Client: The target is a DUF1934 domain-containing protein from Clostridia, possibly just one domain of it: MKEIMLKIVGKQYSGDEAEEQMEFVTEGQLYERNGATYLIYEESEFSGFPGCKTSLRLKDDSVRMKRIGRGAGYGMEMEFRKGQRFFGKYETPYGTMDMEVLTNRVENNLSPEGLGDISVDYHVSLEGMAEGRNELHIEVNEANSGK

The starting design is a 93-residue minibinder: MSRRRRRDDNRRAIMRLFLLFLFFGFFGLFVELLDKMLKEDESNDEGMFEAIREVLAEESDGREVEVEDDDDGRTLVFRKKNFTLRYTRRRRR

Where does it sit?

Consultant: The binder's first helix lies against a largely nonpolar target surface that includes M22, M65, F80 and Y90. Its third strand pairs with the target strand from E19 to V25, and several of its side chains surround target F46. Every structure and binding effect here is computed, not measured.

Client: What does T88->S do in the third strand?

Consultant: Predicted binding is unchanged. Either residue hydrogen-bonds to target Q21 through the backbone, so threonine's methyl seems dispensable.

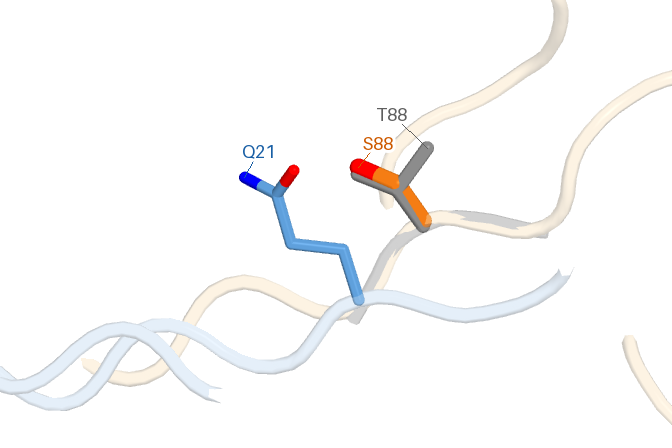
T88->S beside target Q21, with the old side chain gray, the new one orange and target residues blue. Here and below, any dashes link polar atoms that lie close in one sampled model; the text follows the consensus of the predictions, so the two can differ.

Client: And G28->K in the second helix, with F83->W in the third strand?

Consultant: Predicted binding is improved, making this the best design so far. K28 keeps glycine's backbone bond to target F46 and adds contact with F46 and G48. W83 still meets target F24, T26, S44 and F46, and gains a hydrogen bond to E45. Either swap could be responsible.

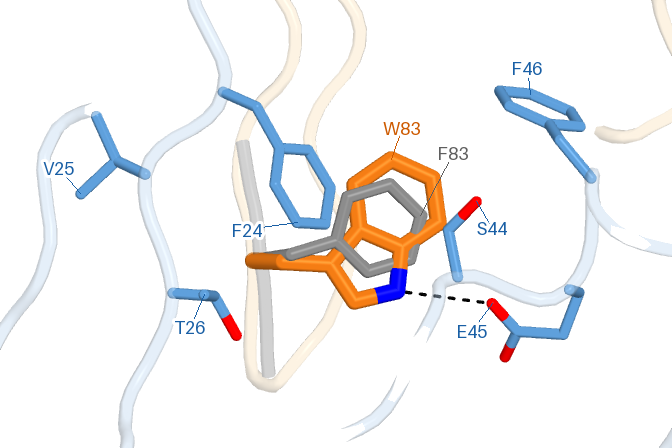
F83->W among target F24, V25, T26, S44, E45 and F46.

Client: What about Y87->N and R89->N in the third strand?

Consultant: This variant is a much poorer predicted binder. Y87 hydrogen-bonds to target E20 and touches M22, while R89 forms a salt bridge with E20. Neither asparagine holds a steady contact, probably for lack of reach, and the binder shifts position.

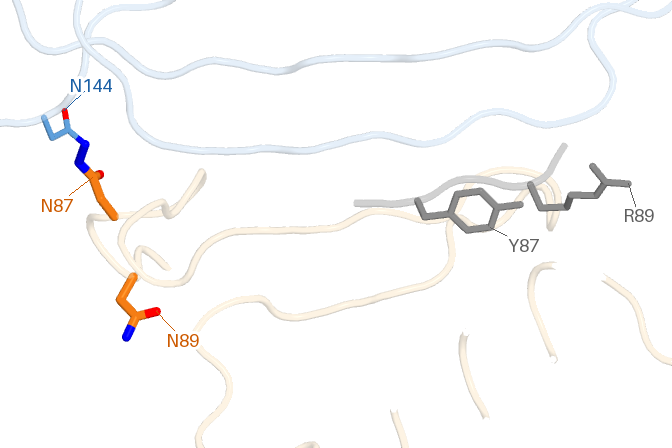
Y87->N and R89->N, with the old binder laid onto the new pose and target N144 drawn.

Client: Suppose F23->M in the first helix comes with R89->Q?

Consultant: Predicted binding holds level. Methionine trades target M65 and F80 for Y122 and N134, still touching L136. Glutamine gives up the salt bridge to target E20, which suggests that bridge is not essential.

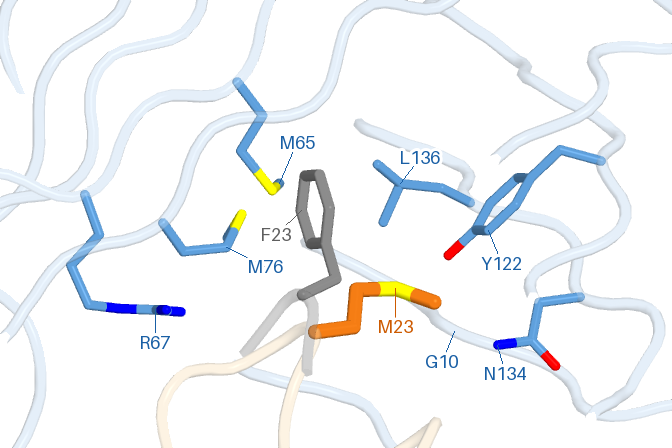
F23->M among target G10, M65, R67, M76, Y122, N134 and L136.

Client: How about L20->F in the first helix and F27->L in the second?

Consultant: The pair is expected to help, and joins the best design so far. The larger F20 keeps target M22 and exchanges G10 for Q12, E20 and Q21. L27 retains target T92 and Y94 but loses F49, P93 and a backbone bond to F46. Broader coverage by the new ring may explain the gain, though neither swap is tested alone.

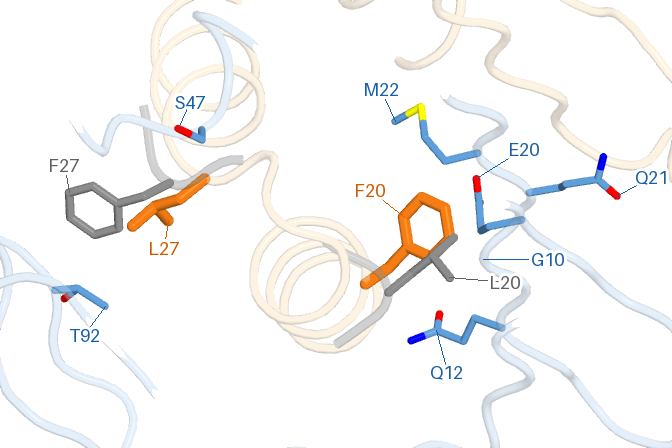
L20->F and F27->L near target G10, Q12, E20, Q21, M22, S47 and T92.

Client: Does R86->K matter in the third strand?

Consultant: It makes no appreciable difference to predicted binding. Lysine loses the salt bridge to target E23 but still lies against it and keeps the backbone pairing, which may be what counts.

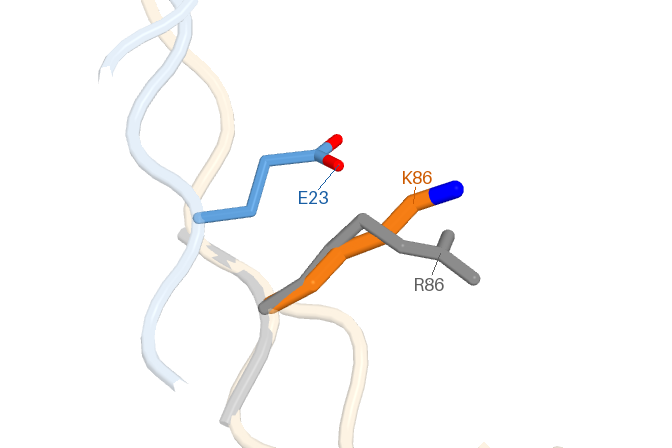
R86->K beside target E23.

Client: And F23->L by itself?

Consultant: Predicted binding stays about the same. Leucine keeps target M78 and V124 and adds Y90, while losing F80, M99 and Y122. This nonpolar pocket apparently does not require a ring.

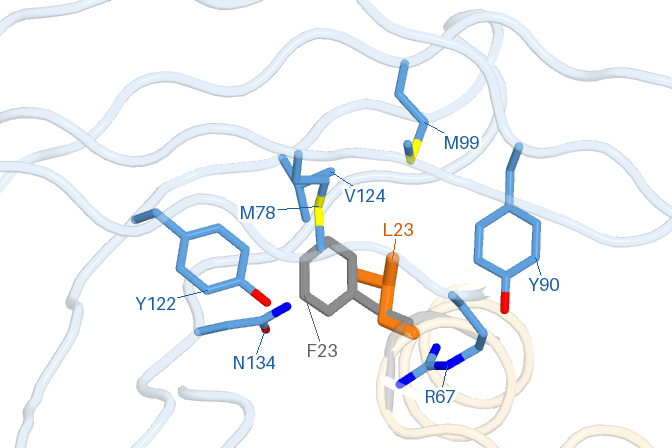
F23->L among target R67, M78, Y90, M99, Y122, V124 and N134.

Client: What about F23->H?

Consultant: Predicted binding is sharply reduced. Histidine hydrogen-bonds to target Y122 but leaves M78, F80, M99 and V124. One new bond probably cannot pay for putting a polar ring in greasy surroundings.

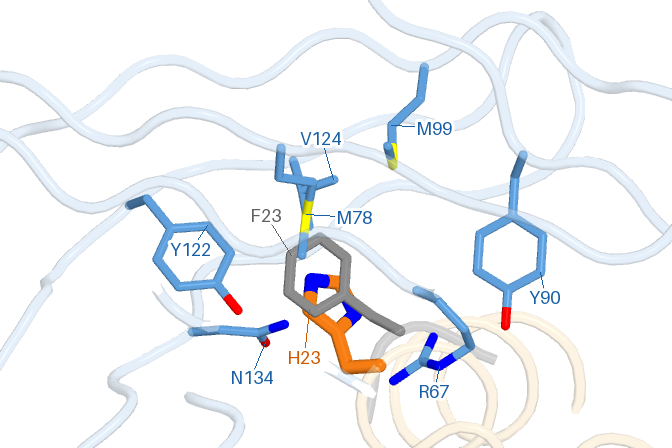
F23->H among target R67, M78, Y90, M99, Y122, V124 and N134.

Client: And R16->S in the first helix, with F26->R in the following loop?

Consultant: Together they are expected to hurt badly. Serine still bonds to target Q12 but loses the Y13 backbone bond and the E19 salt bridge. R26 abandons phenylalanine's nonpolar contacts with target M22 and F24, bonding instead to the backbone of E45 and F46. The binder moves, and either swap could be the cause.

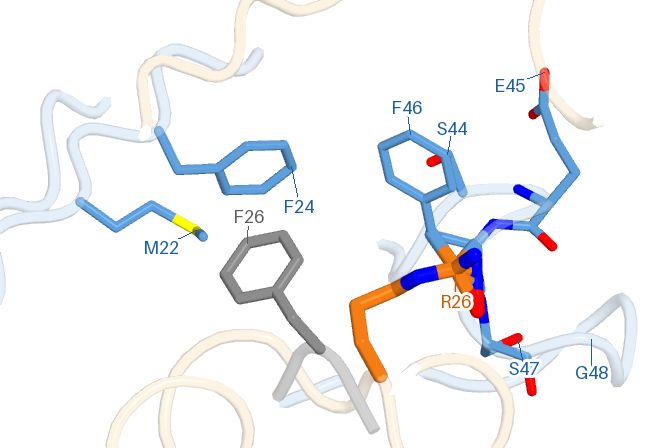
F26->R near target M22, F24, S44, E45, F46, S47 and G48.

Client: How does F21->Q in the first helix fare with R89->K?

Consultant: Predicted binding falls steeply. Lysine preserves the salt bridge to target E20, whereas glutamine trades nonpolar contact with target M22 for a hydrogen bond to Y90. That makes F21->Q the likelier cause, though it is not isolated.

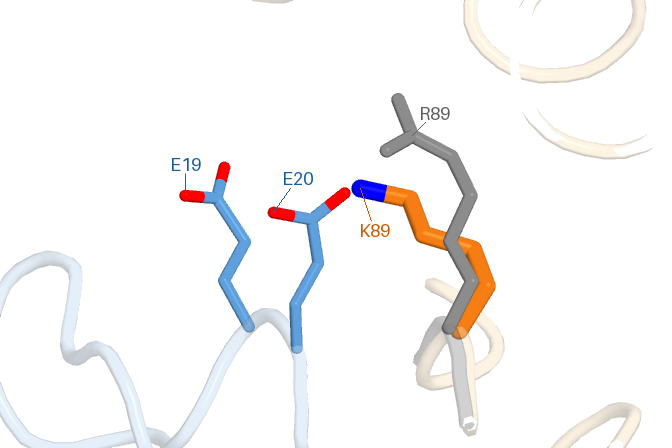
R89->K near target E19 and E20.

Client: What of F24->L, also in the first helix?

Consultant: Predicted binding is unchanged. Leucine stays against target G10 and loses K11, N134 and L136, perhaps offsetting that with M22 contact and a backbone bond to R67.

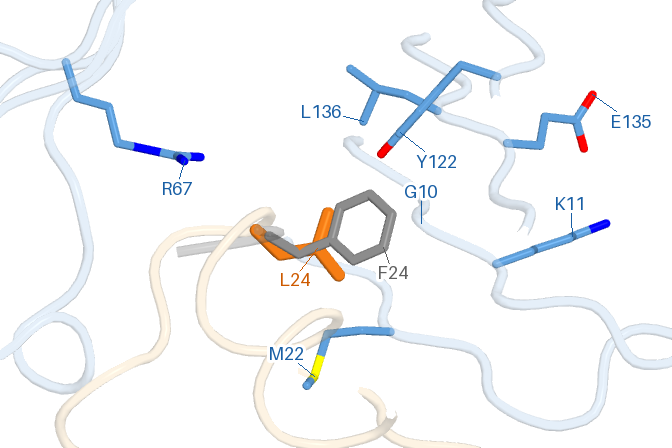
F24->L among target G10, K11, M22, R67, Y122, E135 and L136.

Client: And its neighbours, L22->A with F23->L?

Consultant: The variant is a comparable predicted binder. Alanine loses target M97 but keeps its contact and backbone bond with Y90, and bonds to R67 too. L23 touches target Y90 and V124. Position 22 seems to need little bulk.

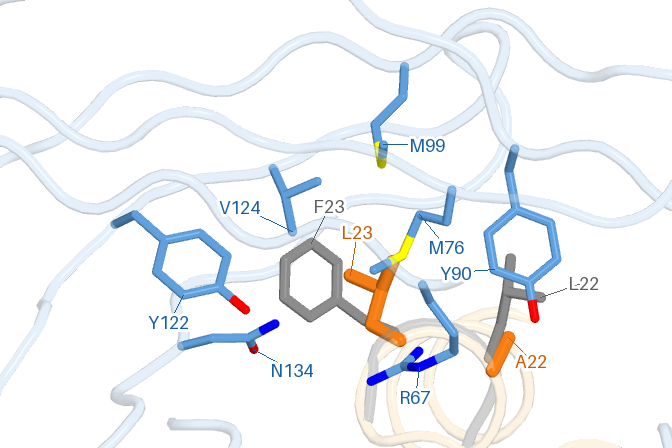
L22->A and F23->L near target R67, M76, Y90, M99, Y122, V124 and N134.

Client: What happens with L29->K in the second helix and T84->N in the third strand?

Consultant: Predicted binding is greatly reduced. N84 keeps the backbone pairing with target V25. K29 still touches target F46 but loses its backbone bond there. A charge in the nonpolar cluster around F46 may be costly, though asparagine also tends to suit strands less than threonine does.

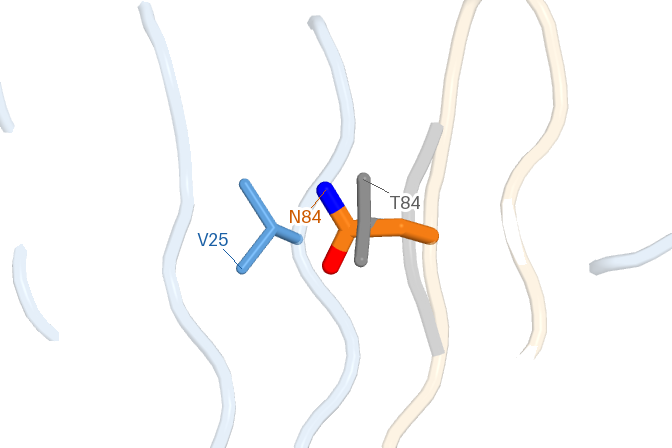
T84->N beside target V25.

Client: And L33->I in the second helix?

Consultant: This is a better predicted binder and becomes the best design so far. Neither residue steadily touches the target, so direct contacts do not explain it. Elsewhere, binder F20 gains target G10, and binder F23 gains M65 while losing V124, so the effect may be indirect.

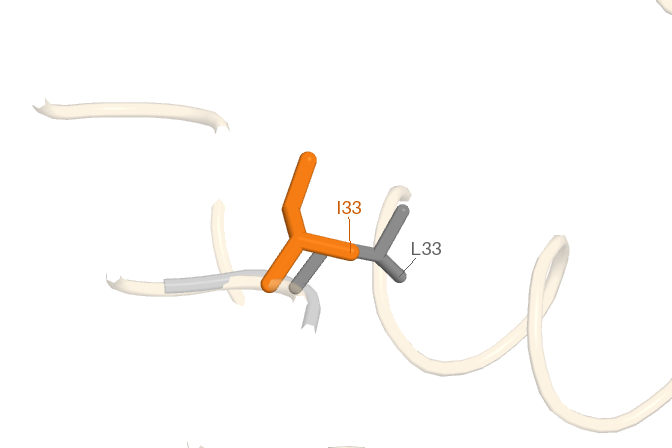
L33->I, with no target residue close enough to draw.

Client: How about L22->M with I52->F in the third helix?

Consultant: That combination is expected to hurt. Methionine keeps leucine's backbone bonds to target R67 and Y90, and position 52 has no steady target contact either way. The swapped residues' contacts leave the decline unexplained.

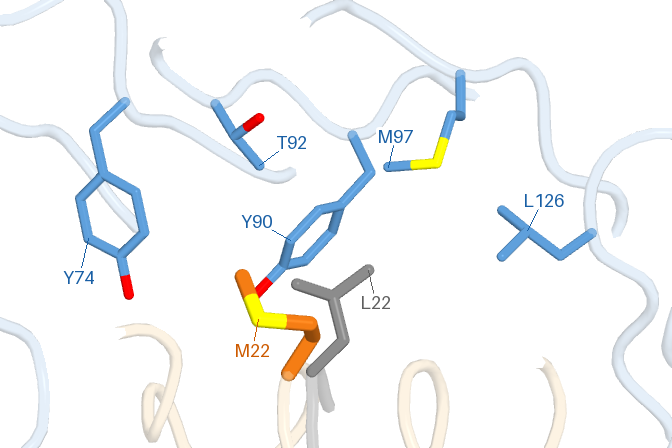
L22->M near target Y74, Y90, T92, M97 and L126.

Client: What if F23->L comes with R90->K in the third strand?

Consultant: Predicted binding is much as before. Leucine again finds nonpolar partners, target M78 and V124. Lysine drops the salt bridge to target E17 but keeps the backbone pairing with E19.

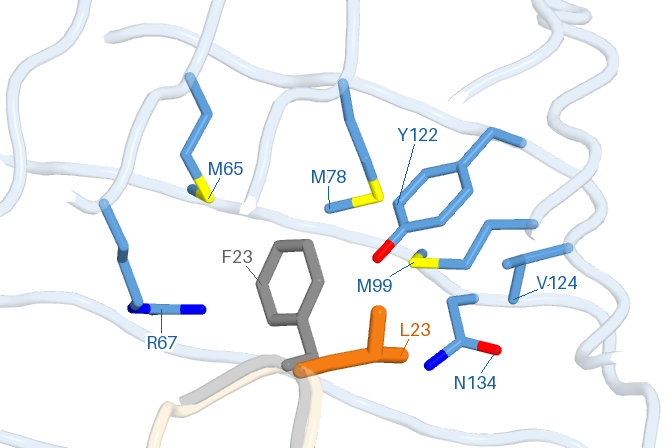
F23->L among target M65, R67, M78, M99, Y122, V124 and N134.

Client: And S2->T near the binder's N-terminus?

Consultant: It leaves predicted binding where it is. Neither side chain has a steady target contact.

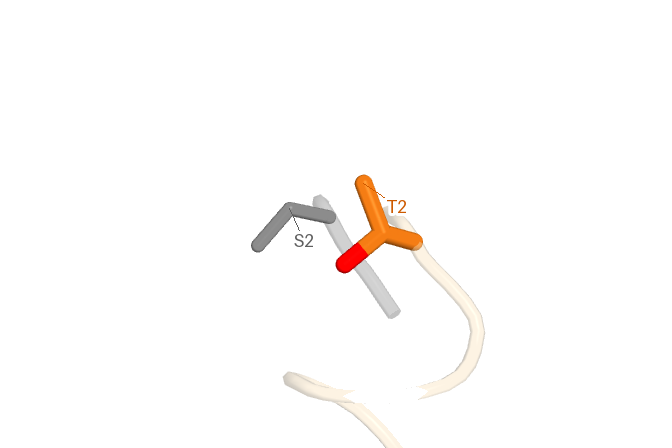
S2->T, with no target residue near enough to show.

Client: What about L17->Q in the first helix and R92->Q in the tail?

Consultant: Predicted binding is reduced. L17 only grazes target E20, and Q17 gains a hydrogen bond to it. Q92 loses arginine's faint contact with target E19. Removing positive charge near these glutamates might matter, but the contacts give no clear answer.

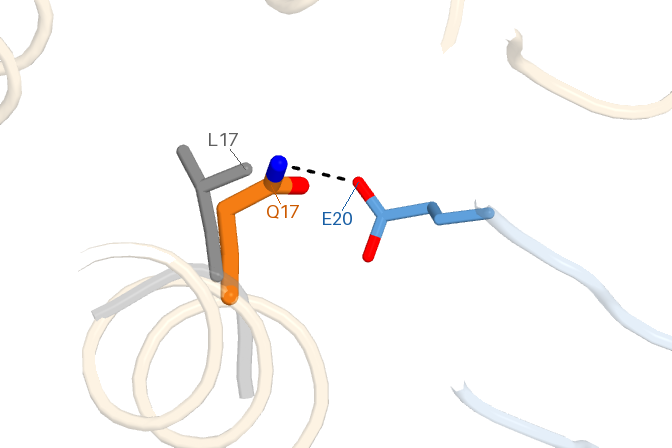
L17->Q beside target E20.

Client: And F23->V with L56->I in the third helix?

Consultant: The result is a poorer predicted binder. I56 still touches target F46. V23 keeps the backbone bond to target R67 but loses M65, M78, F80, Y122 and L136. Valine is plausibly too short for the pocket, although the other swap may contribute.

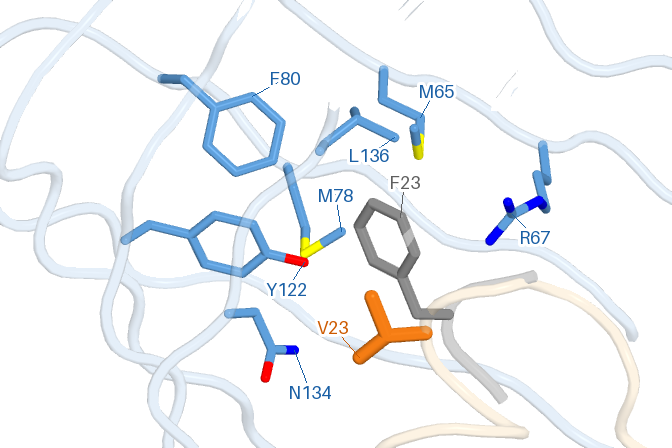
F23->V among target M65, R67, M78, F80, Y122, N134 and L136.

Client: Which design comes out best overall?

Consultant: The one carrying L20->F, F27->L, G28->K, L33->I and F83->W. Its predicted binding is far better than the starting design's, and its interface is modelled with confidence.

Its sequence is: MSRRRRRDDNRRAIMRLFLFFLFFGFLKLFVEILDKMLKEDESNDEGMFEAIREVLAEESDGREVEVEDDDDGRTLVFRKKNWTLRYTRRRRR

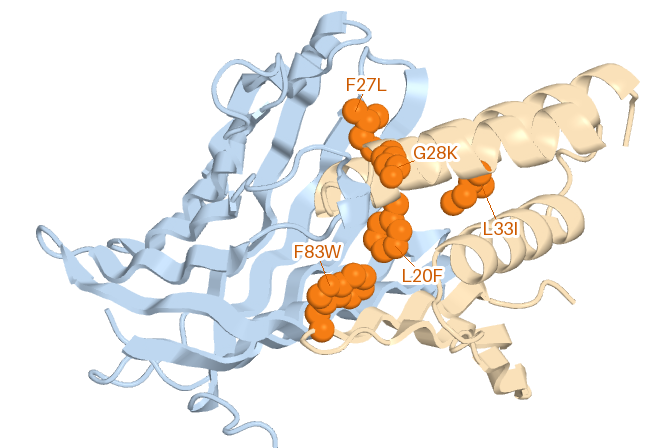
The final complex, with the target pale blue, the binder pale orange and side chains that differ from the start as orange spheres.

Client: So what does this target want from a binder?

Consultant: The predictions favor a nonpolar face on the first helix. Binder position 23 suits phenylalanine, leucine or methionine in the pocket around target M65, M78, F80 and Y122. Binder F20, F21 and F26 cover target M22, while position 24 accepts leucine and position 22 alanine.

They also favor surrounding target F46 with binder L29, L56, F78 and W83, with K28 bonded to its backbone and L27 against target T92 and Y94. Isoleucine is preferred at binder position 33, for reasons that remain unclear.

Along the third strand, they favor keeping the backbone pairing with target E19, Q21, E23 and V25, and Y87 against E20 and M22. The salt bridges from binder positions 86, 89 and 90 each look expendable.

The clearest thing to avoid is histidine at binder position 23. Valine there, polar or charged residues at 21, 26 and 29, and shortening R16 or Y87 also look unfavorable in the predictions, though that evidence comes only from paired swaps.